Mutating a minibinder against a Streptomyces tetratricopeptide repeat protein

The target was a tetratricopeptide repeat protein from Streptomyces, possibly just one domain of it. The site lay at the N-terminal end of the sequence, on helices and their adjoining loops, and the binder was an 87-residue helical miniprotein. All structures and binding effects here were computed, and none was measured at the bench.

Target sequence: MKDSVNAATGRAWLACDQPARAVPFLRSRVEATAPAYPRDHLYAVLDLADTVHQCGDGDQARELLDQAEGLIGTVNSQRMVHRFDALSSAVAAA

Starting binder: NSSLIEFFAEILEELLALLKKKLDKKNKKKLIAIIEKYEEKLNEAKSDEEVVDILVEMIISLFKASGAKSDKKLKKYGEKAEKKLAQ

Predicted structure:
């Protein structure tokens, strides 16, 4: 299945408040994006981190946010920085 | 067609972002049923042409199920998908 279809399917499950059903599609997106494409990989990692956080898996969410922190400096995107900061705060408060 | 898949996947994501803002319990159940149906169809698809057709049908089904006829942005995305399907 195409990476863009996996991303859309995962987001469809999230829109329906079904994070557990979204996880396989978003994980496939993380695995399909190479570190050589850091913007796409960062989006995929943050989507998955947010999703596993919603599922109650704080350990995975923190691990994925550590990966995102390493990636955030290689992209020039204030929108992604804001998203990273917001999600990090949410995971820390849980 | 790979470029058409990207085009319709992007429309689907934009539609879903708007639908997330309007989610209620009734719409949530309808959306779940639609997503389940089209997930199965996508897993069975054997060509890019089939994937495009499935994505277009999914977009149209989500638009209609959302009650989005009154939402200008959602109506625009539904009409865009219907026009592309007619081509």
């Amino acid at each position: 299945m195409k990476d863009s279809v996996n991303a859309a399917t995962g987001r469809a499950w999230l829109a329906c408040d079904q994070p557990a059903r979204a996880v396989p599609f978003l994980r496939s997106r993380v695995e399909a994006t190479a570190p050589a494409y850091p913007r796409d990989h960062l989006y995929a990692v943050l989507d998955l981190a947010d999703t596993v956080h919603q599922c109650g898996d704080g350990d995975q969410a923190r691990e994925l946010l550590d990966q995102a922190e390493g990636l955030i400096g290689t992209v020039n995107s204030q929108r992604m920085v804001h998203r990273f900061d917001a999600l990090s705060s949410a995971v820390a408060a849980a | 067609n790979s470029s058409l898949i990207e085009f319709f996947a992007e429309i689907l994501e934009e539609l879903l972002a708007l639908l997330k803002k309007k989610l209620d319990k009734k719409n949530k159940k309808k959306l779940i049923a639609i997503i389940e149906k089209y997930e199965e169809k996508l897993n069975e698809a054997k060509s890019d042409e089939e994937v495009v057709d499935i994505l277009v049908e999914m977009i149209i089904s989500l638009f209609k199920a959302s009650g989005a006829k009154s939402d200008k942005k959602l109506k625009k995305y539904g009409e865009k998908a219907e026009k592309k399907l007619a081509q």

The middle of the target's site offered small side chains (Ala8, Ala12, Ala15 and Cys16) beside Trp13, with charges at Arg11, Asp17 and Arg21. The binder met it mainly with helices 1 and 2. Every mutation below was in the binder, and each variant was built on, and compared with, the best design so far.

1. The first variant combined p.Lys28Gln, p.Leu31Asn, p.Ile32Leu and p.Glu36Arg in helix 2. Binder Lys28 and Glu36 had formed salt bridges with target Asp17 and Arg21 respectively, while the leucine and isoleucine both touched target Cys16. Carrying these mutations, the binder was predicted to bind far worse than the starting design. No reliable pose emerged. Losing both salt bridges and putting a positive charge near target Arg21 probably hurt, though no single mutation could be blamed.

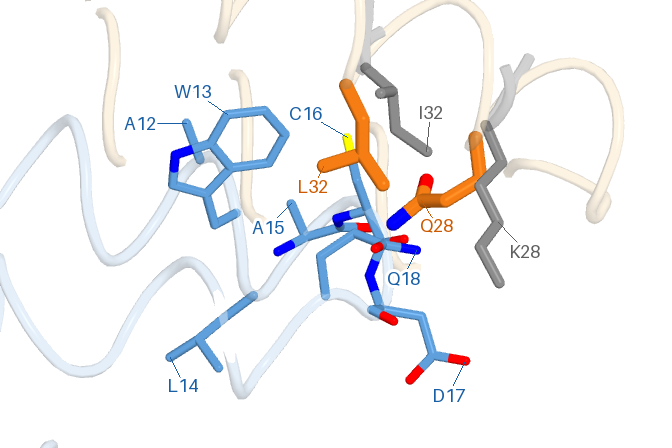
Mutations p.Ile32Leu and p.Lys28Gln are laid onto the earlier design's pose, with old side chains gray, new ones orange and target residues, including Trp13, Cys16 and Asp17, blue. The close-ups each come from a single predicted structure, whose polar contacts are dashed; the description keeps to bonds found in a majority of the models.

2. Next came p.Leu23Gln, p.Lys28Arg, p.Leu31Pro and p.Ile35Ser. The first three positions had surrounded target Cys16, and binder Ile35 had rested on target Ala12 and Trp13. Under this variant, the modelled interaction was disfavoured. The binder could not be placed with confidence. Proline may have disrupted helix 2, and the polar replacements probably removed hydrophobic cover.

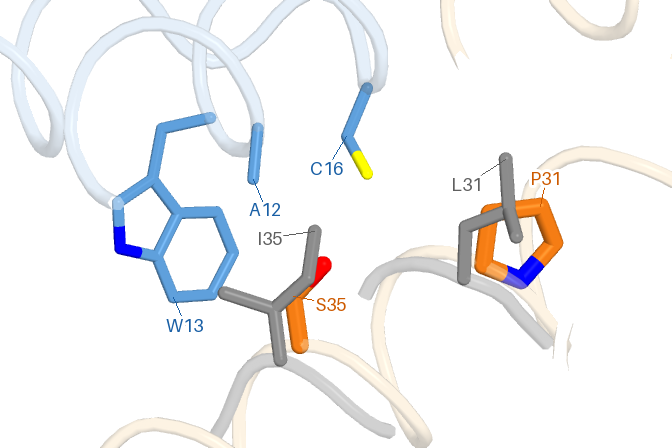
Mutations p.Ile35Ser and p.Leu31Pro are shown with target Ala12, Trp13 and Cys16.

3. The single mutation p.Leu19Val shortened a helix 1 residue that had no persistent target contact. In this variant, predicted recognition of the target was better, and it became the best design so far. Valine made no persistent contact either, and binder Ile32 lost its contact with target Cys16 in this model. The contacts did not explain the gain, although altered packing within the binder was one possibility.

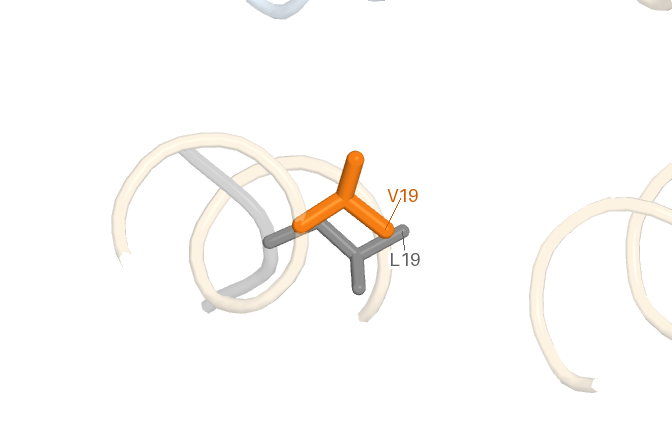
Mutation p.Leu19Val is shown with no target residue close enough to draw.

4. Mutations p.Glu36Asp and p.Lys37Glu changed neighbours in helix 2. Binder Glu36 had touched target Trp13 and paired with target Arg21, whereas the lysine had no lasting contact. Carrying both, the binder was predicted to bind better than the best design so far, and both were kept. Aspartate preserved the old contacts, and binder Glu39 gained a salt bridge to target Arg21. More negative charge near that arginine plausibly helped, but the two mutations were not separated.

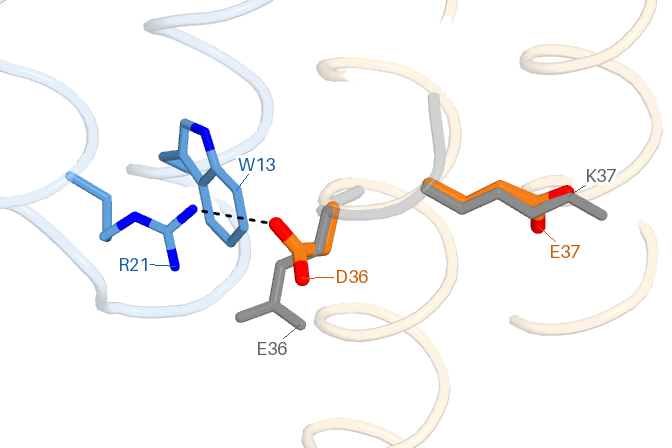
Mutations p.Glu36Asp and p.Lys37Glu appear with target Trp13 and Arg21.

5. Mutation p.Lys28Leu replaced the helix 2 lysine that paired with target Asp17. Under this variant, the computed interaction was strongly disfavoured. Leucine settled against target Cys16, but the salt bridge disappeared and binder Leu23 lost its own contact with that cysteine. The new hydrophobic contact apparently could not make up for those losses.

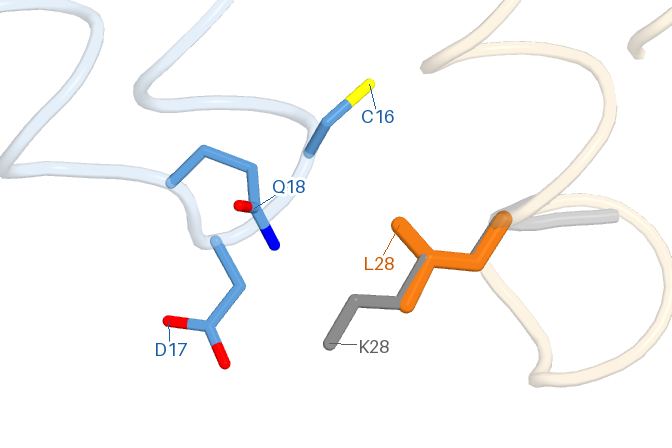
Mutation p.Lys28Leu is shown beside target Cys16, Asp17 and Gln18.

6. This variant combined p.Ile5Val, p.Ala9Leu, p.Leu31Phe and p.Asp36Glu. In that order, the old residues had grazed the target's N-terminus, touched its Ser4, covered its Cys16, and engaged its Trp13 and Arg21. Predicted recognition was intact but about the same, so the set was not kept. Binder Val5 reached target Met1, binder Leu9 added target Val5, and the other two kept their partners. Binder Glu39 gained target Thr9 but lost its salt bridge, while binder Leu12 and Glu13 left target Ala8. Gains and losses may have cancelled.

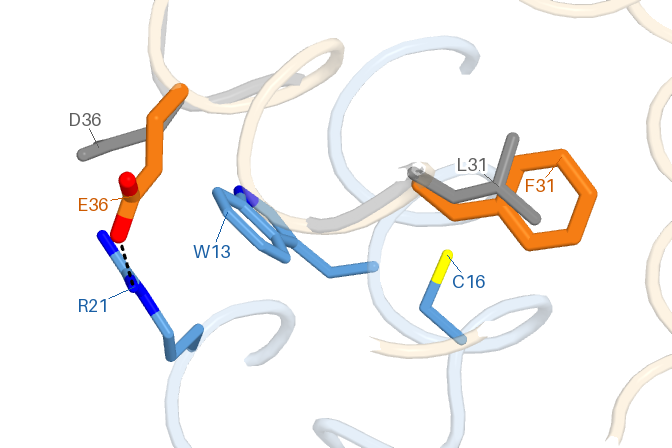
Mutations p.Asp36Glu and p.Leu31Phe appear with target Trp13, Cys16 and Arg21.

7. Mutation p.Leu12Phe changed a helix 1 leucine that lay against target Ala8. Carrying it, the binder was expected to bind far worse than the best design so far. Phenylalanine touched both Ala8 and Ala12 of the target, so lost contact was not the explanation. A rigid ring may have been too bulky where the helices approached closely.

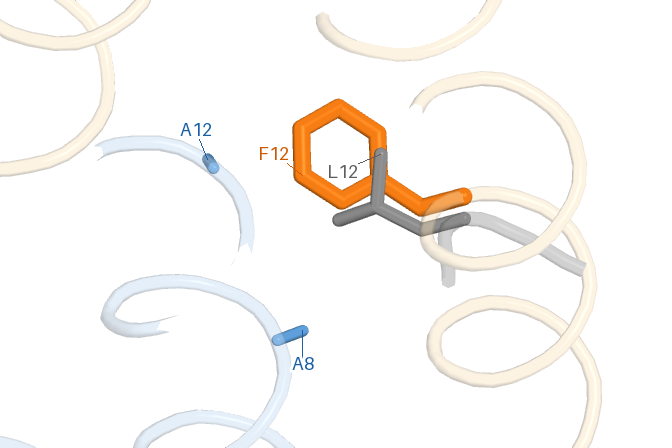
Mutation p.Leu12Phe is shown with target Ala8 and Ala12.

8. Here p.Ile5Met, p.Lys20Tyr, p.Ile32Ser and p.Ile35Phe came together. Binder Ile5 had grazed the target's N-terminus, binder Lys20 had touched target Ala15, and the other two isoleucines had shared target Trp13 and Cys16. Under this variant, interaction was predicted to be strongly disfavoured. There was no dependable pose, but serine could have left a gap while phenylalanine crowded the adjacent helical turn.

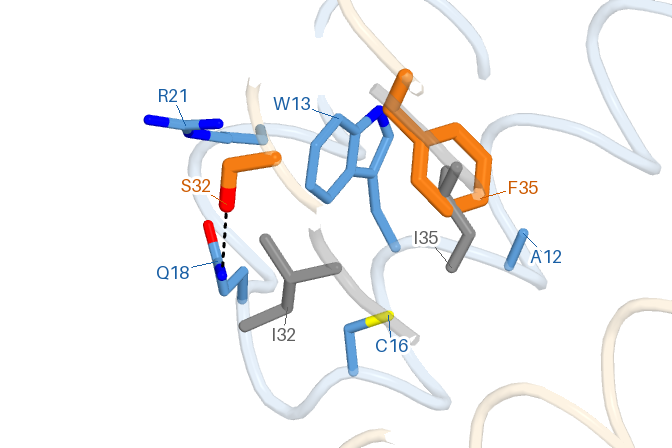
Mutations p.Ile35Phe and p.Ile32Ser appear with target Ala12, Trp13, Cys16, Gln18 and Arg21.

9. Mutation p.Lys20Ile, on its own, replaced the helix 1 lysine resting on target Ala15. In this variant, modelled recognition was much poorer. No trustworthy pose was available to explain why. Lysine's slender, flexible chain can cover a methyl group while leaving its charge in water, which a branched isoleucine probably could not mimic.

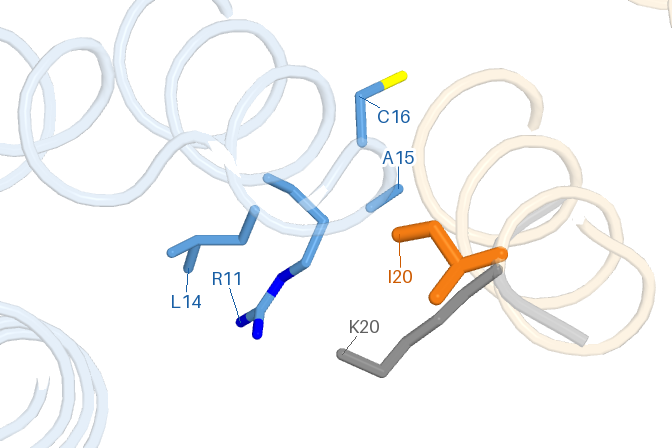
Mutation p.Lys20Ile is laid onto the earlier design's pose beside target Arg11, Leu14, Ala15 and Cys16.

10. The next set was p.Glu6Ser, p.Glu13Val, p.Lys20Arg and p.Ile32Thr. On the target, the first glutamate had brushed Ser4, the second had touched Ala8 and Arg11, the lysine had met Ala15, and the isoleucine had spanned Trp13, Cys16 and Gln18. Carrying this set, the binder was predicted to bind far worse than the best design so far. Its placement was uncertain. Removing an acid near target Arg11 was one plausible cause among several.

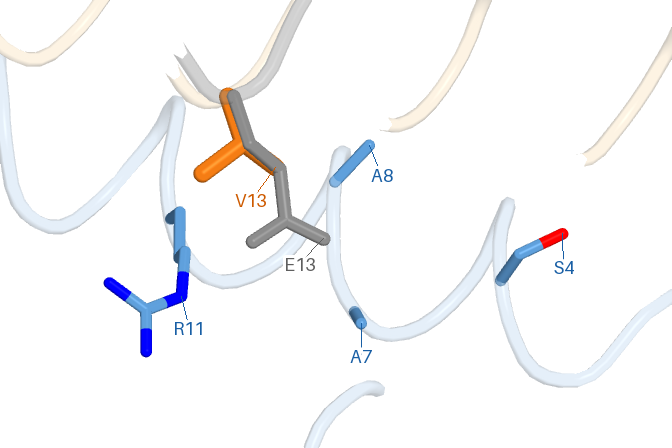
Mutation p.Glu13Val is shown with target Ser4, Ala7, Ala8 and Arg11.

11. Mutations p.Glu6Trp and p.Ala45Asp altered a helix 1 glutamate that only brushed target Ser4 and a loop alanine with no regular contact. Under this variant, the computed interaction was disfavoured. Tryptophan still only skimmed target Ser4 and aspartate found no partner, so the contacts left the decline unexplained.

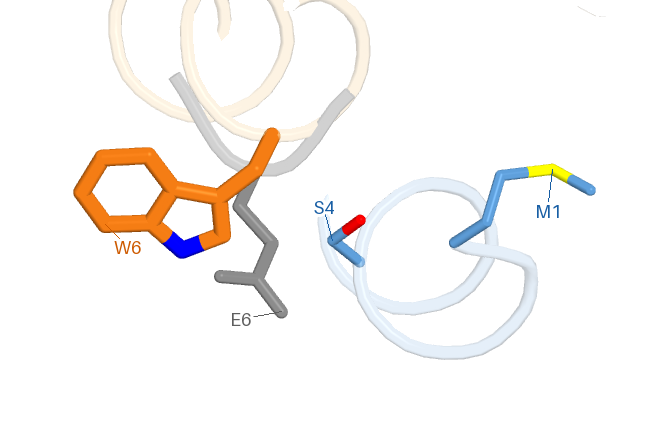
Mutation p.Glu6Trp appears with target Met1 and Ser4.

12. This variant joined p.Leu12Met, p.Leu31Ile, p.Ile35Thr and p.Asp36Glu. On the target, the leucines had touched Ala8 and Cys16 respectively, the isoleucine had covered Ala12, Trp13 and Cys16, and the aspartate had engaged Trp13 and Arg21. Predicted recognition was better, and all four mutations were carried forward. The new residues kept those partners, except that binder Thr35 no longer reached target Cys16. Binder Tyr38 gained packing and a hydrogen bond with target Thr9, and binder Glu13 reached target Ala7. Meanwhile, binder Ile32 left target Trp13 and binder Glu39 lost its salt bridge. A small resettling of the helices may have helped, but no one mutation could take the credit.

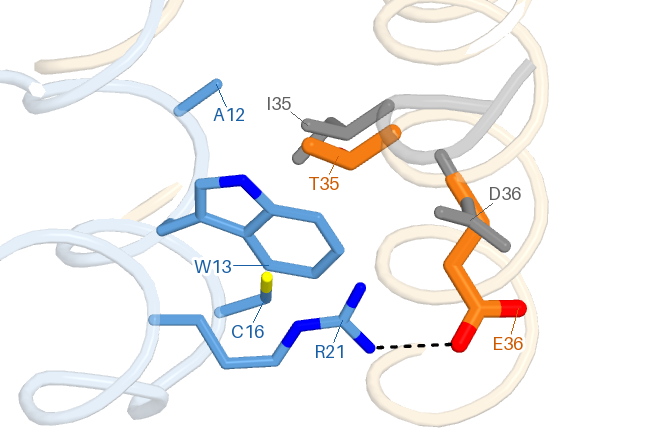
Mutations p.Ile35Thr and p.Asp36Glu are shown with target Ala12, Trp13, Cys16 and Arg21.

13. Mutation p.Leu42Phe was paired with p.Ser66Ala. Binder Leu42 had nestled against target Met1 and Val5, while the serine in helix 3 had no stable contact. Carrying the pair, the binder was expected to bind far worse than the best design so far. No convincing pose resulted. Crowding by the ring seemed the likelier cause, though an effect through helix 3 remained possible.

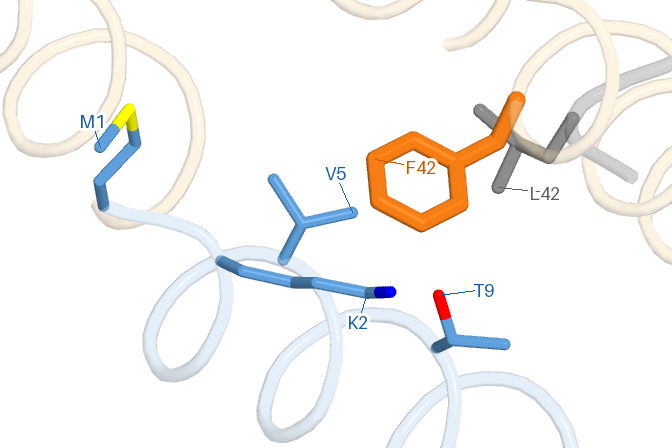
Mutation p.Leu42Phe appears with target Met1, Lys2, Val5 and Thr9.

14. Next were p.Ile5Gly, p.Lys20Arg, p.Leu42Thr and p.Asp48Phe. Binder Ile5 had touched target Lys2, which the aspartate only grazed. The lysine had covered target Ala15, and the leucine target Met1 and Val5. Under this variant, the modelled interaction was strongly disfavoured. The pose was unresolved, but glycine and threonine may have stripped packing from the target's N-terminus.

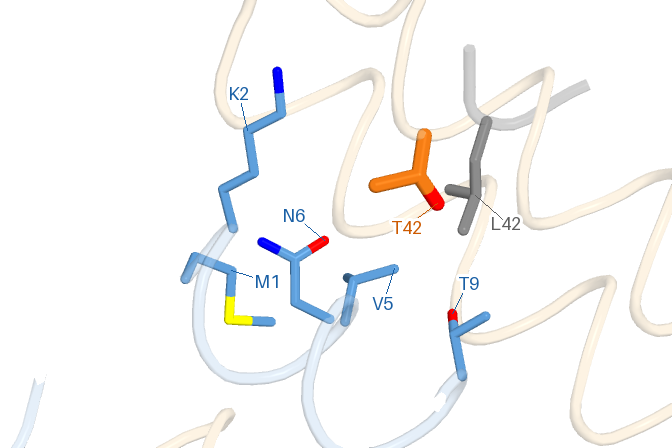
Mutation p.Leu42Thr is shown with target Met1, Lys2, Val5, Asn6 and Thr9.

15. This variant carried p.Asn1Lys, p.Val19Leu, p.Thr35Ile and p.Lys64Arg. Of the old residues, only binder Thr35 had consistently touched the target, at Ala12 and Trp13. Here, predicted recognition was much poorer. The complex could not be modelled reliably. Restoring the starting residues at binder positions 19 and 35 may have undone earlier gains, which agreed with variant 3 for position 19.

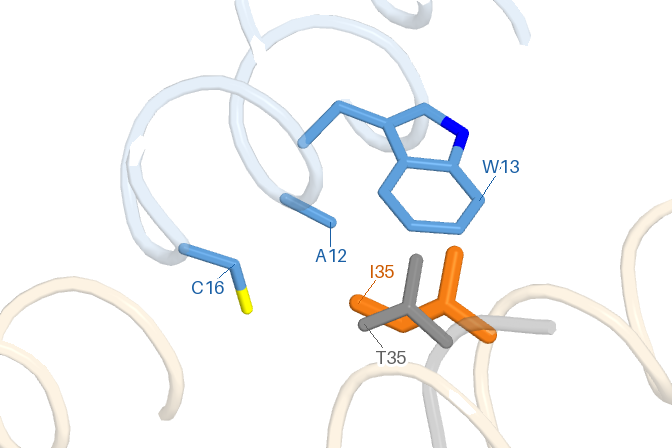
Mutation p.Thr35Ile appears with target Ala12, Trp13 and Cys16.

16. Mutation p.Leu15Met changed a helix 1 residue without sustained target contact. Carrying it, the binder was predicted to bind about like the best design so far, and it was not kept. Methionine also stayed off the interface, where a similarly sized hydrophobic residue presumably changed little.

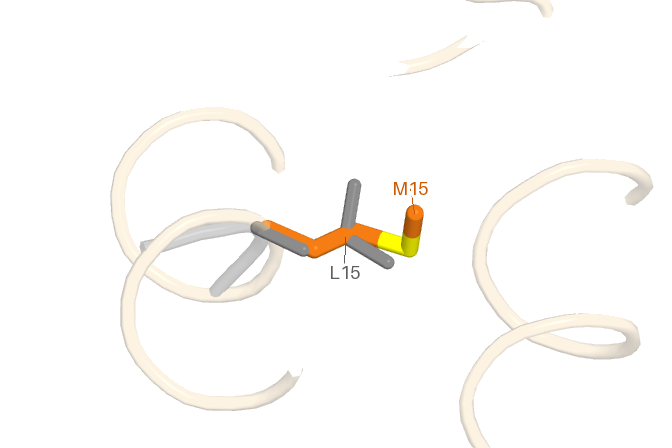
Mutation p.Leu15Met is shown with no target residue near enough to draw.

17. Mutations p.Glu6Leu and p.Leu23Lys replaced the glutamate skimming target Ser4 and the loop leucine against target Cys16. Under this variant, the computed interaction was strongly disfavoured. No firm pose was obtained. A charge in the hydrophobic cluster around that cysteine could have been costly, although every variant that changed binder Glu6 had also declined.

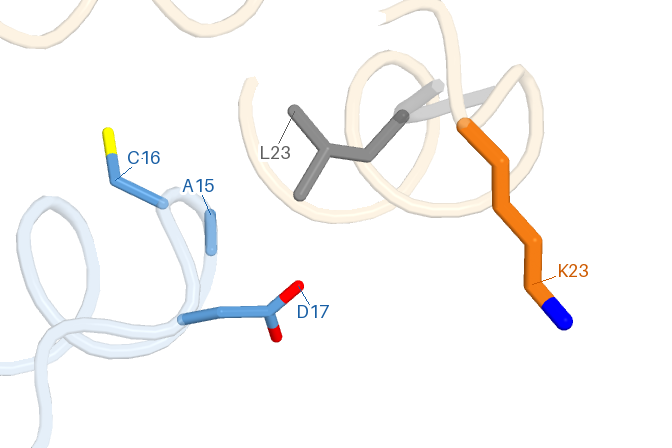
Mutation p.Leu23Lys appears with target Ala15, Cys16 and Asp17.

18. This variant combined p.Glu13Tyr, p.Leu23Lys, p.Glu36Gln and p.Leu42Phe. The glutamates had formed salt bridges with target Arg11 and Arg21 respectively, and the leucines had covered target Cys16 and the target's N-terminal end. In this variant, predicted recognition was much poorer. New contacts could not be assigned with confidence, but losing both charge pairs while disturbing both ends of the interface probably contributed.

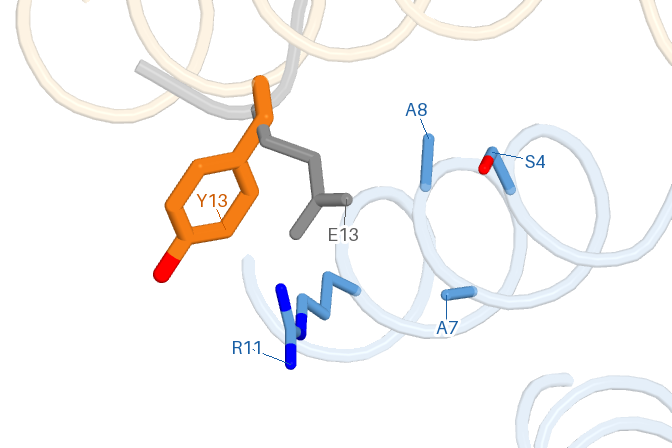
Mutation p.Glu13Tyr is shown with target Ser4, Ala7, Ala8 and Arg11.

The best design overall was variant 12, predicted to bind far better than the start and with a confidently modelled interface. It carried p.Leu12Met, p.Leu19Val, p.Leu31Ile, p.Ile35Thr and p.Lys37Glu, with position 36 back at its original glutamate.

Final binder: NSSLIEFFAEIMEELLALVKKKLDKKNKKKIIAITEEYEEKLNEAKSDEEVVDILVEMIISLFKASGAKSDKKLKKYGEKAEKKLAQ

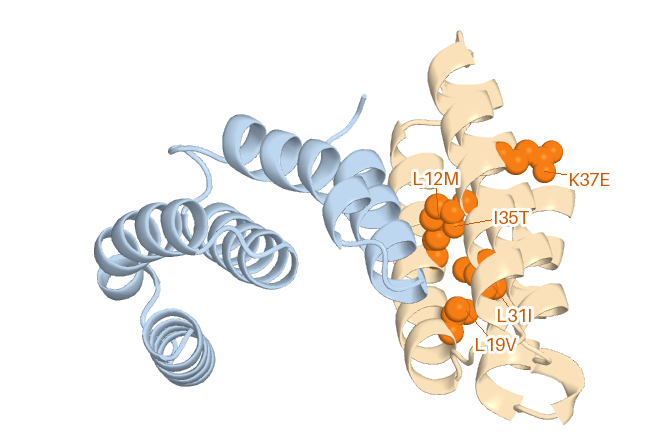
The whole final complex shows the target in pale blue and the binder in pale orange, with side chains that differ from the start as orange spheres.

Overall, the predictions favoured moderately sized, non-aromatic side chains over the target's small central residues. Binder Met12 and Leu16 covered target Ala8, Ala12 and Ala15, and binder Thr35 sat against target Ala12 and Trp13. Binder Leu23, Ile31 and Ile32 enclosed target Cys16, while binder Leu42 held target Met1 and Val5. Lysine was the preferred residue tried at binder position 20, and valine beat leucine at position 19 without steady target contact.

Around that centre, the predictions favoured complementary polar groups: binder Lys28 for target Asp17, binder Glu13 for target Arg11, and either acid at binder position 36 for target Arg21. Binder Tyr38 and Glu39 hydrogen-bonded to target Thr9 and Trp13 respectively, though neither was mutated.

The clearest things to avoid in the binder, each tested alone, were phenylalanine at 12, isoleucine at 20 and leucine at 28. Polar residues at 23, loss of the acid at 13 or 36, and replacement of Glu6 or Leu42 were also disfavoured in the predictions, but only in combinations, so those warnings were less certain.